# Fitting a minibinder to a TetR family regulator

The surface this binder covers is mostly helical, a patch of leucines, alanines and aromatic rings with polar groups among them. It belongs to a TetR family regulatory protein from Actinomycetes.

Target sequence: MKELARLAGVGVGTVYRHFPTQQALLEALGVNGMRRLVAACRTAAENPDPVAGFERITEYVLRGQLADPGVAAVLAGAEQSACGEASPLAAQLAAAVRQVLSRARAAGAVRAGVSADDIRRLLVGTAYALRPVADEQHIRLYLRLFLDGLKPRGKTGRMADAR

Starting minibinder, 93 residues: MSEANRAYYDRFLDHLAAAYKEADDPLREVMVRAAKSLFEFANDGSDEARDRVKRNADELKGELRRRGPSDRYDIILKDFFGAIDAIAKARNQ

In silico complex, binder last:
Amino acid sequence: MKELARLAGVGVGTVYRHFPTQQALLEALGVNGMRRLVAACRTAAENPDPVAGFERITEYVLRGQLADPGVAAVLAGAEQSACGEASPLAAQLAAAVRQVLSRARAAGAVRAGVSADDIRRLLVGTAYALRPVADEQHIRLYLRLFLDGLKPRGKTGRMADAR
Amino acid sequence: MSEANRAYYDRFLDHLAAAYKEADDPLREVMVRAAKSLFEFANDGSDEARDRVKRNADELKGELRRRGPSDRYDIILKDFFGAIDAIAKARNQ
Repeated sequence: MKELARLAGVGVGTVYRHFPTQQALLEALGVNGMRRLVAACRTAAENPDPVAGFERITEYVLRGQLADPGVAAVLAGAEQSACGEASPLAAQLAAAVRQVLSRARAAGAVRAGVSADDIRRLLVGTAYALRPVADEQHIRLYLRLFLDGLKPRGKTGRMADAR
Repeated sequence: MSEANRAYYDRFLDHLAAAYKEADDPLREVMVRAAKSLFEFANDGSDEARDRVKRNADELKGELRRRGPSDRYDIILKDFFGAIDAIAKARNQ
């Protein structure tokens, strides 16, 4: 009885006034999936082959979203980071992605002008598109299309100013 | 005041996280959809957003009831429906 009155009062004030971000709510749901994803991505970011590391991170992020709707929601909700309450796990994931992206670009595998946020946005969209058809064949196809699209432009047949 | 509200908010989130951890895939999908629609109603306040969150809350209630009685589920549902009512009242038409 006292719990109901207290919860009702807290729920009112907490949700409206202290509902800090969608990110915090969604991360509470996906915390275990996010921890596993962060750990896997940190390991991939340390791969001695930064191209392989980048490809691995991309696959982990894509598959992690497909396996856990809480992970997908956290990554999609990171767009609302303007609230300033960035999820600690989402921030750790972003740091791992930035590290491996920097190394992969220095190795010539990723075009200039692509940020970790761009990669997150694109992988969120890719996972959304895959959800109705998330068998192994389509996952591999979409992952390949994504990775091929990130290659430097000159590697697709134009060498004009690269020399 | 801010610290007391944070403590209550954190406890609600702990209940959600614990339920989600043990949930099967169908319940997890419903929980995520319900949580997103609650936030959307808090930001939008439209009749469409209100109707969507109420439908999602009813689905969450049905899915939790199907899994049997639980004090945690009762707390989650009470807070969820209480939040919907609070948002509607704060908007005050």

At the start, the binder's first two helices lie across target Phe19, Leu25, Ala28, Leu29 and Pro69. Every structure and binding outcome here comes from computation, and none from measurement. Mutations are always in the binder, and each trial builds on, and is compared with, the best design so far.

## Trial 1: Isoleucine in place of both Glu29 and Phe39

Glu29 rests against target Pro69, and Phe39 against target Phe19, Thr21 and Gln22. Which way does affinity move?

Result: Sharply downward, the prediction says. No reliable binding arrangement emerges, perhaps because nothing makes up for the lost aromatic surface.

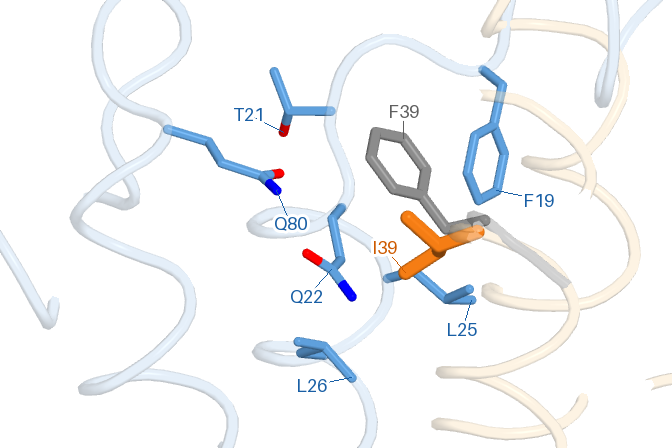
Isoleucine in place of Phe39, overlaid on the earlier pose near target Phe19 and Gln22, with the old side chain gray, the new one orange and target residues blue. These views use one predicted model apiece and draw its polar contacts as dashes; the text follows the consensus of the predictions, so the two can differ.

## Trial 2: Aspartate in place of Asn5, glutamine of Tyr20, lysine of Phe39

Asn5 hydrogen-bonds to target His18, Tyr20 bonds to target Asp68 and the Gly70 backbone, and Phe39 touches target Phe19. Does the target gain a stronger partner?

Result: No, a much weaker one is predicted. Its placement is uncertain, and trading two rings for polar chains probably sacrifices hydrophobic packing.

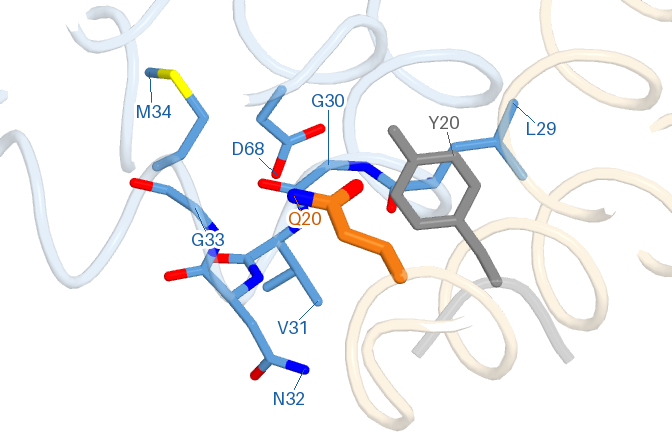
Glutamine in place of Tyr20, overlaid near target Leu29 and Asp68.

## Trial 3: Isoleucine in place of Glu29 and Phe39, tryptophan of Asp79

Glu29 meets target Pro69 and Phe39 meets target Phe19, while Asp79, on helix 4, has no steady partner. Is this variant affinity-enhancing, affinity-reducing or neutral?

Result: Strongly affinity-enhancing, as modelled, and all three mutations carry forward. The binder shifts. Trp79 reaches target Phe19, Ile39 nestles among target Phe19, Gln22, Leu25 and Leu26, and Ile29 only grazes target Pro69. Binder Met31 and Val32 also gain contact with target Leu29.

Only Trp79 separates this variant from trial 1, so it makes the difference in this setting, plausibly by extending the hydrophobic interface onto helix 4.

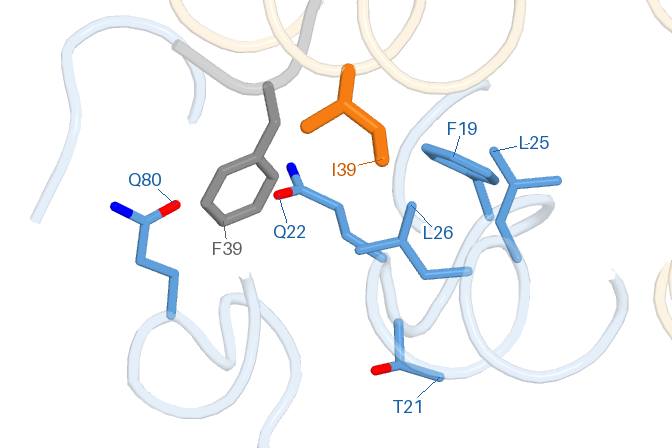
Isoleucine in place of Phe39, among target Phe19, Gln22, Leu25 and Leu26.

## Trial 4: Histidine in place of Asn5, glutamine of Asn43, phenylalanine of Arg91

Asn5 now lacks a steady partner, Asn43 hydrogen-bonds to target Gln22, and Arg91 touches target Leu4. True or false: the binder no longer binds as well.

Result: True, predicted binding is far poorer. No dependable complex appears, and the longer glutamine may misalign the bond to target Gln22.

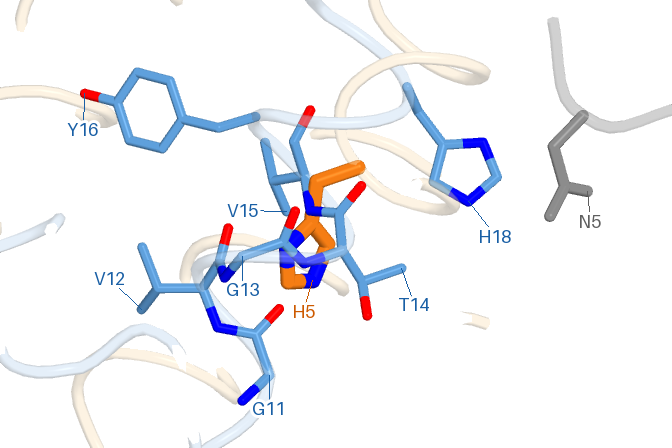
Histidine in place of Asn5, overlaid near target Gly11 and His18.

## Trial 5: Aspartate in place of Asn5, phenylalanine of Tyr20

Asn5 has no lasting contact. Tyr20 leans on target Leu29 and hydrogen-bonds to target Asp68 and Gly70. Would this variant be preferred?

Result: No, the best design so far is expected to bind much better. Phenylalanine lacks the hydroxyl for those bonds, a likely cost, though the new aspartate could also matter.

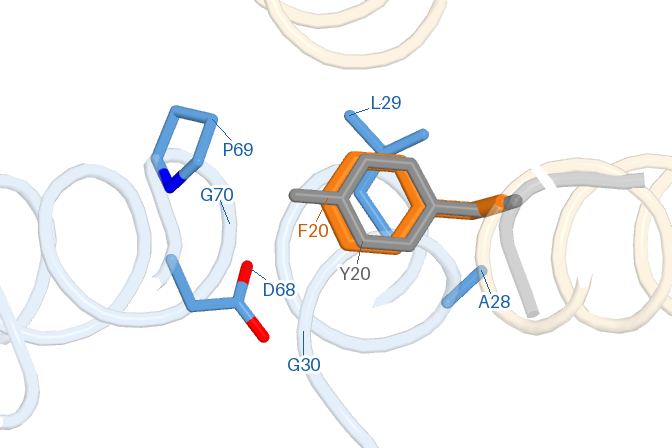
Phenylalanine in place of Tyr20, overlaid near target Asp68 and Gly70.

## Trial 6: Aspartate in place of Ala17, phenylalanine of Tyr20

Ala17 sits against target Ala28, one helical turn from Tyr20 and its hydrogen bonds. What happens to binding?

Result: Computed binding falls steeply. Besides losing the hydroxyl, the binder may be pressing a charge against a nonpolar spot.

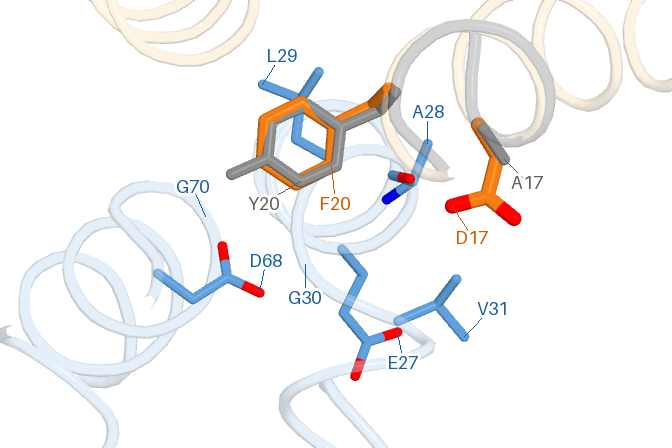
Aspartate in place of Ala17 and phenylalanine of Tyr20, overlaid near target Ala28 and Asp68.

## Trial 7: Alanine in place of Leu13 and Tyr20, glutamate of Ile29

Leu13 covers target Ala24 and Leu25, Tyr20 spans target Leu29 and Asp68, and Ile29 brushes target Pro69. Where does affinity go?

Result: Far downward, by prediction. The binder finds no clear position, probably because two alanines strip much of helix 1's contact surface.

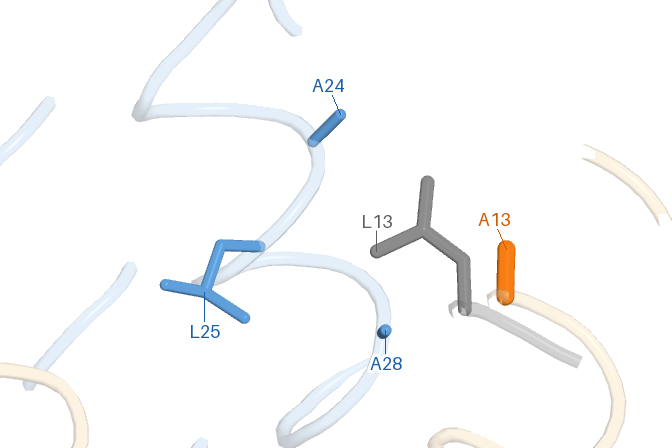
Alanine in place of Leu13, overlaid near target Ala24, Leu25 and Ala28.

## Trial 8: Arginine in place of Met31, glutamine of Ala35

On helix 2, Met31 contacts target Leu29 and Ala35 contacts target Leu25. Is this a stronger partner?

Result: No, it is modelled as far weaker. Leucine side chains offer no hydrogen bonds, so burying charged or polar groups against them is presumably costly.

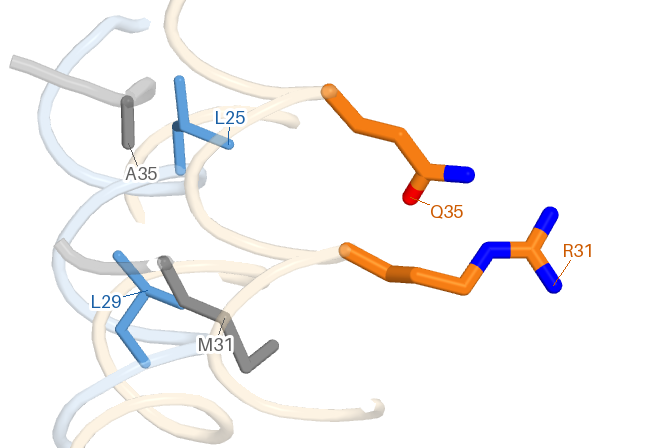
Arginine in place of Met31 and glutamine of Ala35, overlaid near target Leu25 and Leu29.

## Trial 9: Leucine in place of Ala17, isoleucine of Tyr20

Ala17 faces target Ala28, and Tyr20 engages target Leu29, Asp68 and Gly70. Do these mutations enhance affinity, reduce it or leave it alone?

Result: They greatly reduce predicted affinity. Hydrophobicity alone seems insufficient: leucine may crowd a tight spot, and isoleucine cannot supply tyrosine's hydrogen bonds.

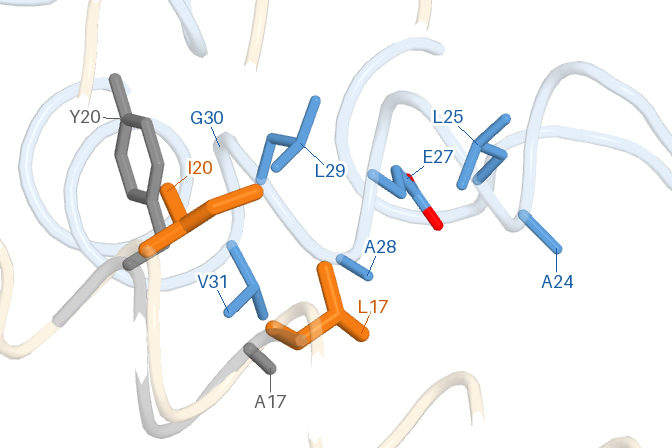
Leucine in place of Ala17 and isoleucine of Tyr20, overlaid near target Ala28 and Leu29.

## Trial 10: Aspartate in place of Asn5, leucine of Phe12, tyrosine of Ala17

Asn5 has no regular partner, Phe12 lies on target Leu25, and Ala17 on target Ala28. True or false: binding suffers.

Result: True, and severely, in the prediction. Tyrosine may be too bulky for alanine's space, while leucine may cover target Leu25 less fully.

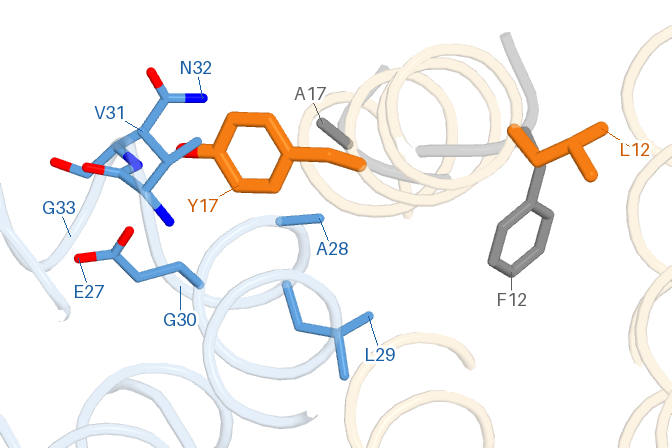
Tyrosine in place of Ala17 and leucine of Phe12, overlaid near target Ala28 and Leu29.

## Trial 11: Methionine in place of Tyr9, valine of Ala17, glycine of Asn43

Tyr9 touches target Pro20 and hydrogen-bonds to the target's Thr21 backbone. Ala17 meets target Ala28, and Asn43 bonds to target Gln22. Is this variant the better choice?

Result: No, predictions heavily favor the best design so far. Two hydrogen-bonding side chains disappear, and valine and glycine may also weaken their helices.

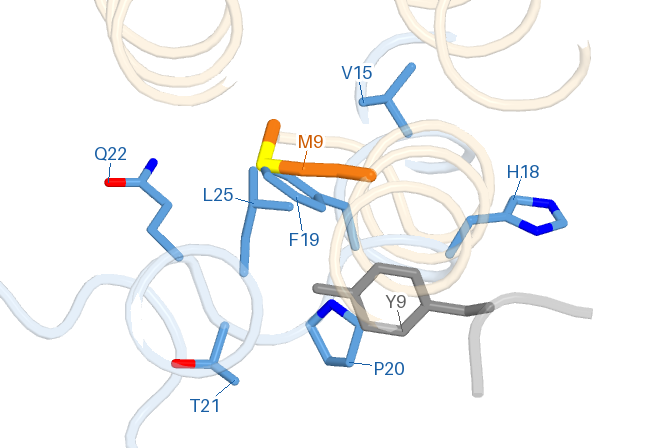
Methionine in place of Tyr9, overlaid near target Pro20 and Thr21.

## Trial 12: Tyrosine in place of Leu13, isoleucine of Ala90

Leu13 fits against target Ala24 and Leu25, while Ala90 makes no consistent contact. How does binding respond?

Result: Modelled binding decreases greatly. Tyrosine may overfill leucine's space, though there is no trustworthy structure to confirm it.

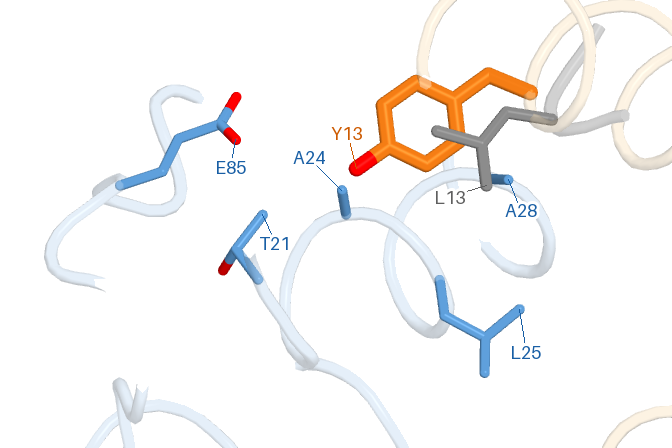
Tyrosine in place of Leu13, overlaid near target Ala24 and Leu25.

## Trial 13: Alanine in place of Ile29, tryptophan of Asn43

Ile29 skims target Pro69, and Asn43 hydrogen-bonds to target Gln22. In which direction does affinity shift?

Result: Downward, with a large drop expected. Since Ile29 touches so little, replacing a small hydrogen-bonding amide with a bulky ring is the likelier cause.

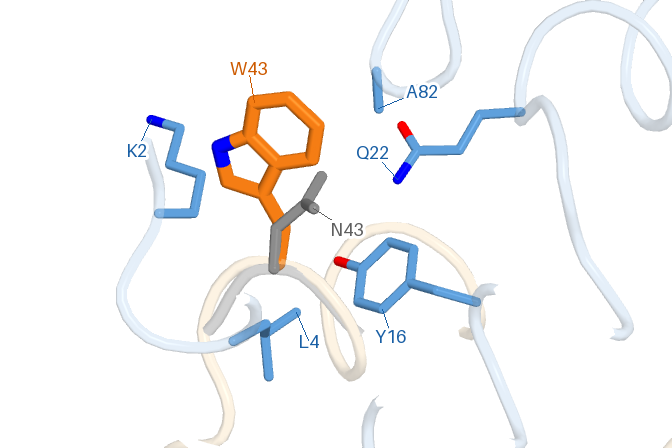
Tryptophan in place of Asn43, overlaid near target Tyr16 and Gln22.

## Trial 14: Glutamine in place of Asn5, phenylalanine of Tyr9

Asn5 holds nothing steadily, while Tyr9 contacts target Pro20 and bonds to the target's Thr21 backbone. Does this make a stronger partner?

Result: Yes, a stronger one is predicted, and both mutations carry forward. The binder shifts, with Gln5 hydrogen-bonding to the target's Gly11 backbone and Phe9 settling on target Thr21 and Ala24. Binder Ile39 and Trp79 leave target Phe19, but binder Trp79 and Ala83 gain target Tyr16, and binder Met1 reaches target Val15.

Glutamine's extra reach and a ring freed of its hydroxyl may both help, but their effects cannot be separated.

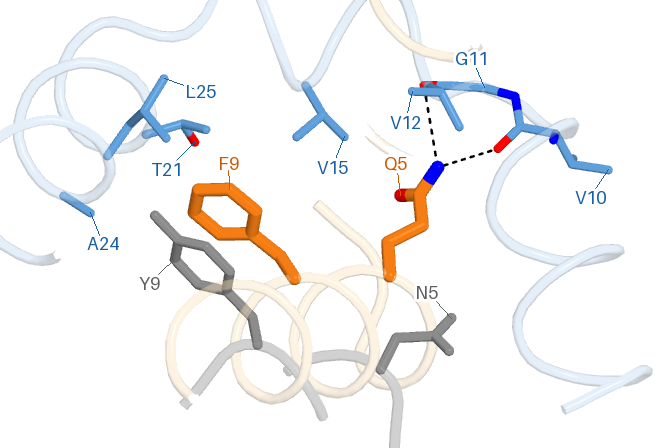
Glutamine in place of Asn5 and phenylalanine of Tyr9, beside target Gly11, Thr21 and Ala24.

## Trial 15: Phenylalanine in place of Val32, valine of Leu38, arginine of Lys78

Val32 touches target Leu29 and Pro69, Leu38 grazes target Leu25, and Lys78 has no steady partner. Is this enhancing, reducing or neutral?

Result: Strongly affinity-reducing, as computed. The binder sits differently, with Phe32 against target Leu26, Pro69, Gly70 and Ala73, and neither Val38 nor Arg78 engaged. The larger ring may pry the binder out of a better fit.

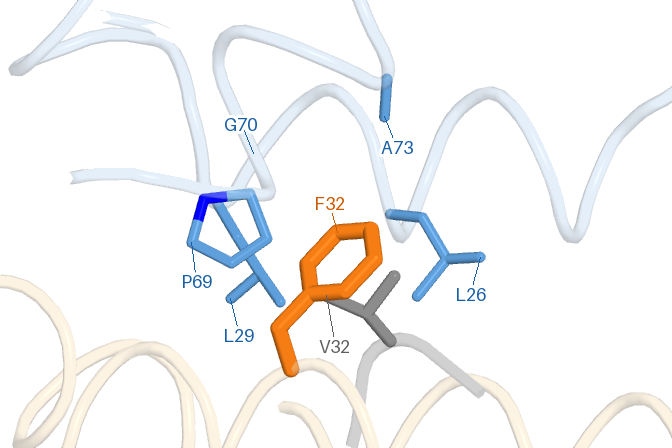
Phenylalanine in place of Val32, near target Leu26, Pro69 and Ala73.

## Trial 16: Isoleucine in place of Tyr8, glutamate of Trp79, methionine of Ala83

Tyr8 covers target Leu4 and Ala8. Trp79 touches target Leu25 and, like Ala83, target Tyr16. True or false: this variant binds less well.

Result: False, predicted binding is about the same, and the mutations are not kept. Ile8 meets target Leu7, Glu79 scarcely reaches target Val12, and binder Val32 loses target Leu29. Met83 lies against target Val12 and Tyr16, possibly compensating for the missing tryptophan.

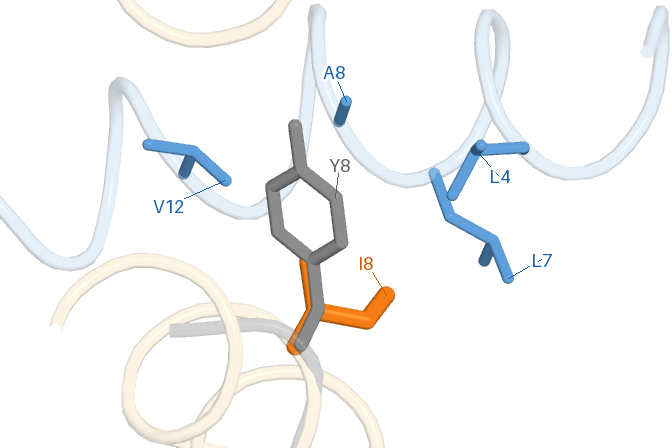
Isoleucine in place of Tyr8, near target Leu4, Leu7 and Ala8.

## Trial 17: Isoleucine in place of Ala4, valine of Gln5

Ala4 touches target Leu7, and Gln5 bonds to the target's Gly11 backbone. Would this variant engage the target better?

Result: No, the best design so far keeps a wide predicted lead. Valine cannot form that side-chain bond, and adjacent beta-branched residues may unsettle the helix.

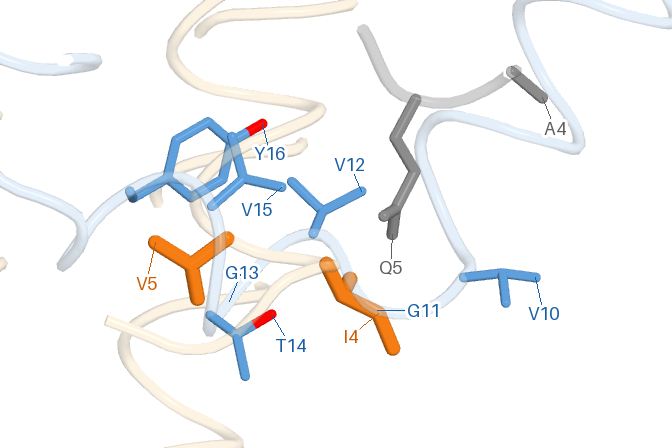
Isoleucine in place of Ala4 and valine of Gln5, overlaid near target Gly11 and Val12.

## Trial 18: Leucine in place of Phe9, phenylalanine of Ala17, proline of Ala35

Phe9 rests on target Thr21 and Ala24, Ala17 on target Ala28, and Ala35 on target Leu25. What becomes of binding?

Result: It is predicted to decrease sharply, leaving no convincing complex. Proline probably disrupts helix 2, and phenylalanine may crowd target Ala28.

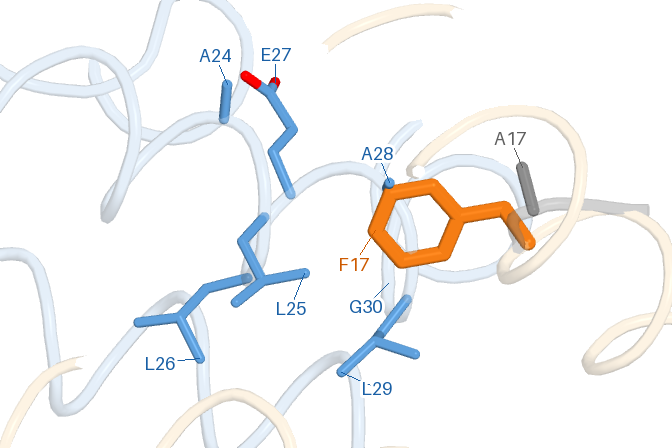
Phenylalanine in place of Ala17, overlaid near target Ala28 and Leu29.

## The final design

The overall best comes from trial 14 and is predicted to bind far better than the start. It carries glutamine in place of Asn5, phenylalanine of Tyr9, isoleucine of both Glu29 and Phe39, and tryptophan of Asp79.

Final sequence: MSEAQRAYFDRFLDHLAAAYKEADDPLRIVMVRAAKSLIEFANDGSDEARDRVKRNADELKGELRRRGPSDRYDIILKWFFGAIDAIAKARNQ

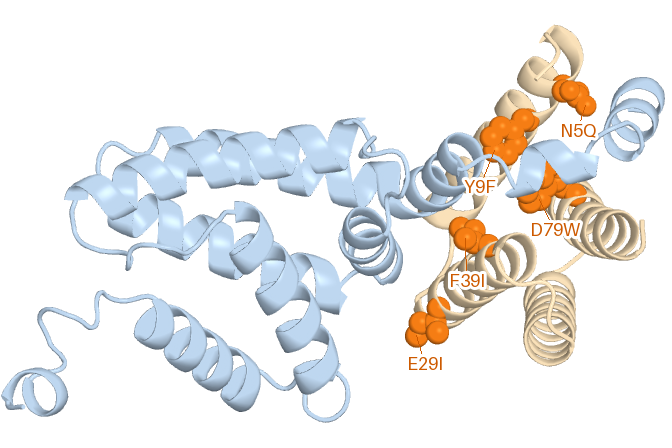
The final complex, with the target pale blue, the binder pale orange and side chains that differ from the start as orange spheres.

## What this target wants

The predictions favor a close hydrophobic fit over target Leu25, Ala28 and Leu29, supplied by binder Phe12, Leu13, Leu16, Met31, Val32 and Ile39, with small alanines at binder positions 17 and 35. They also favor a large nonpolar side chain on helix 4 near target Tyr16: Trp79, or perhaps methionine at position 83.

Around that core, the favored design lays Phe9 on target Thr21 and Ala24. It makes hydrogen bonds from Tyr20 to target Asp68 and Gly70, from Asn43 to target Gln22, and from Gln5 to target Gly11.

The predictions discourage replacing binder Tyr20 or Asn43, adding bulk at binder positions 13, 17 or 32, setting polar groups against the target's central leucines, and putting proline in helix 2. Because these mutations came in combinations, each single-position preference remains an inference.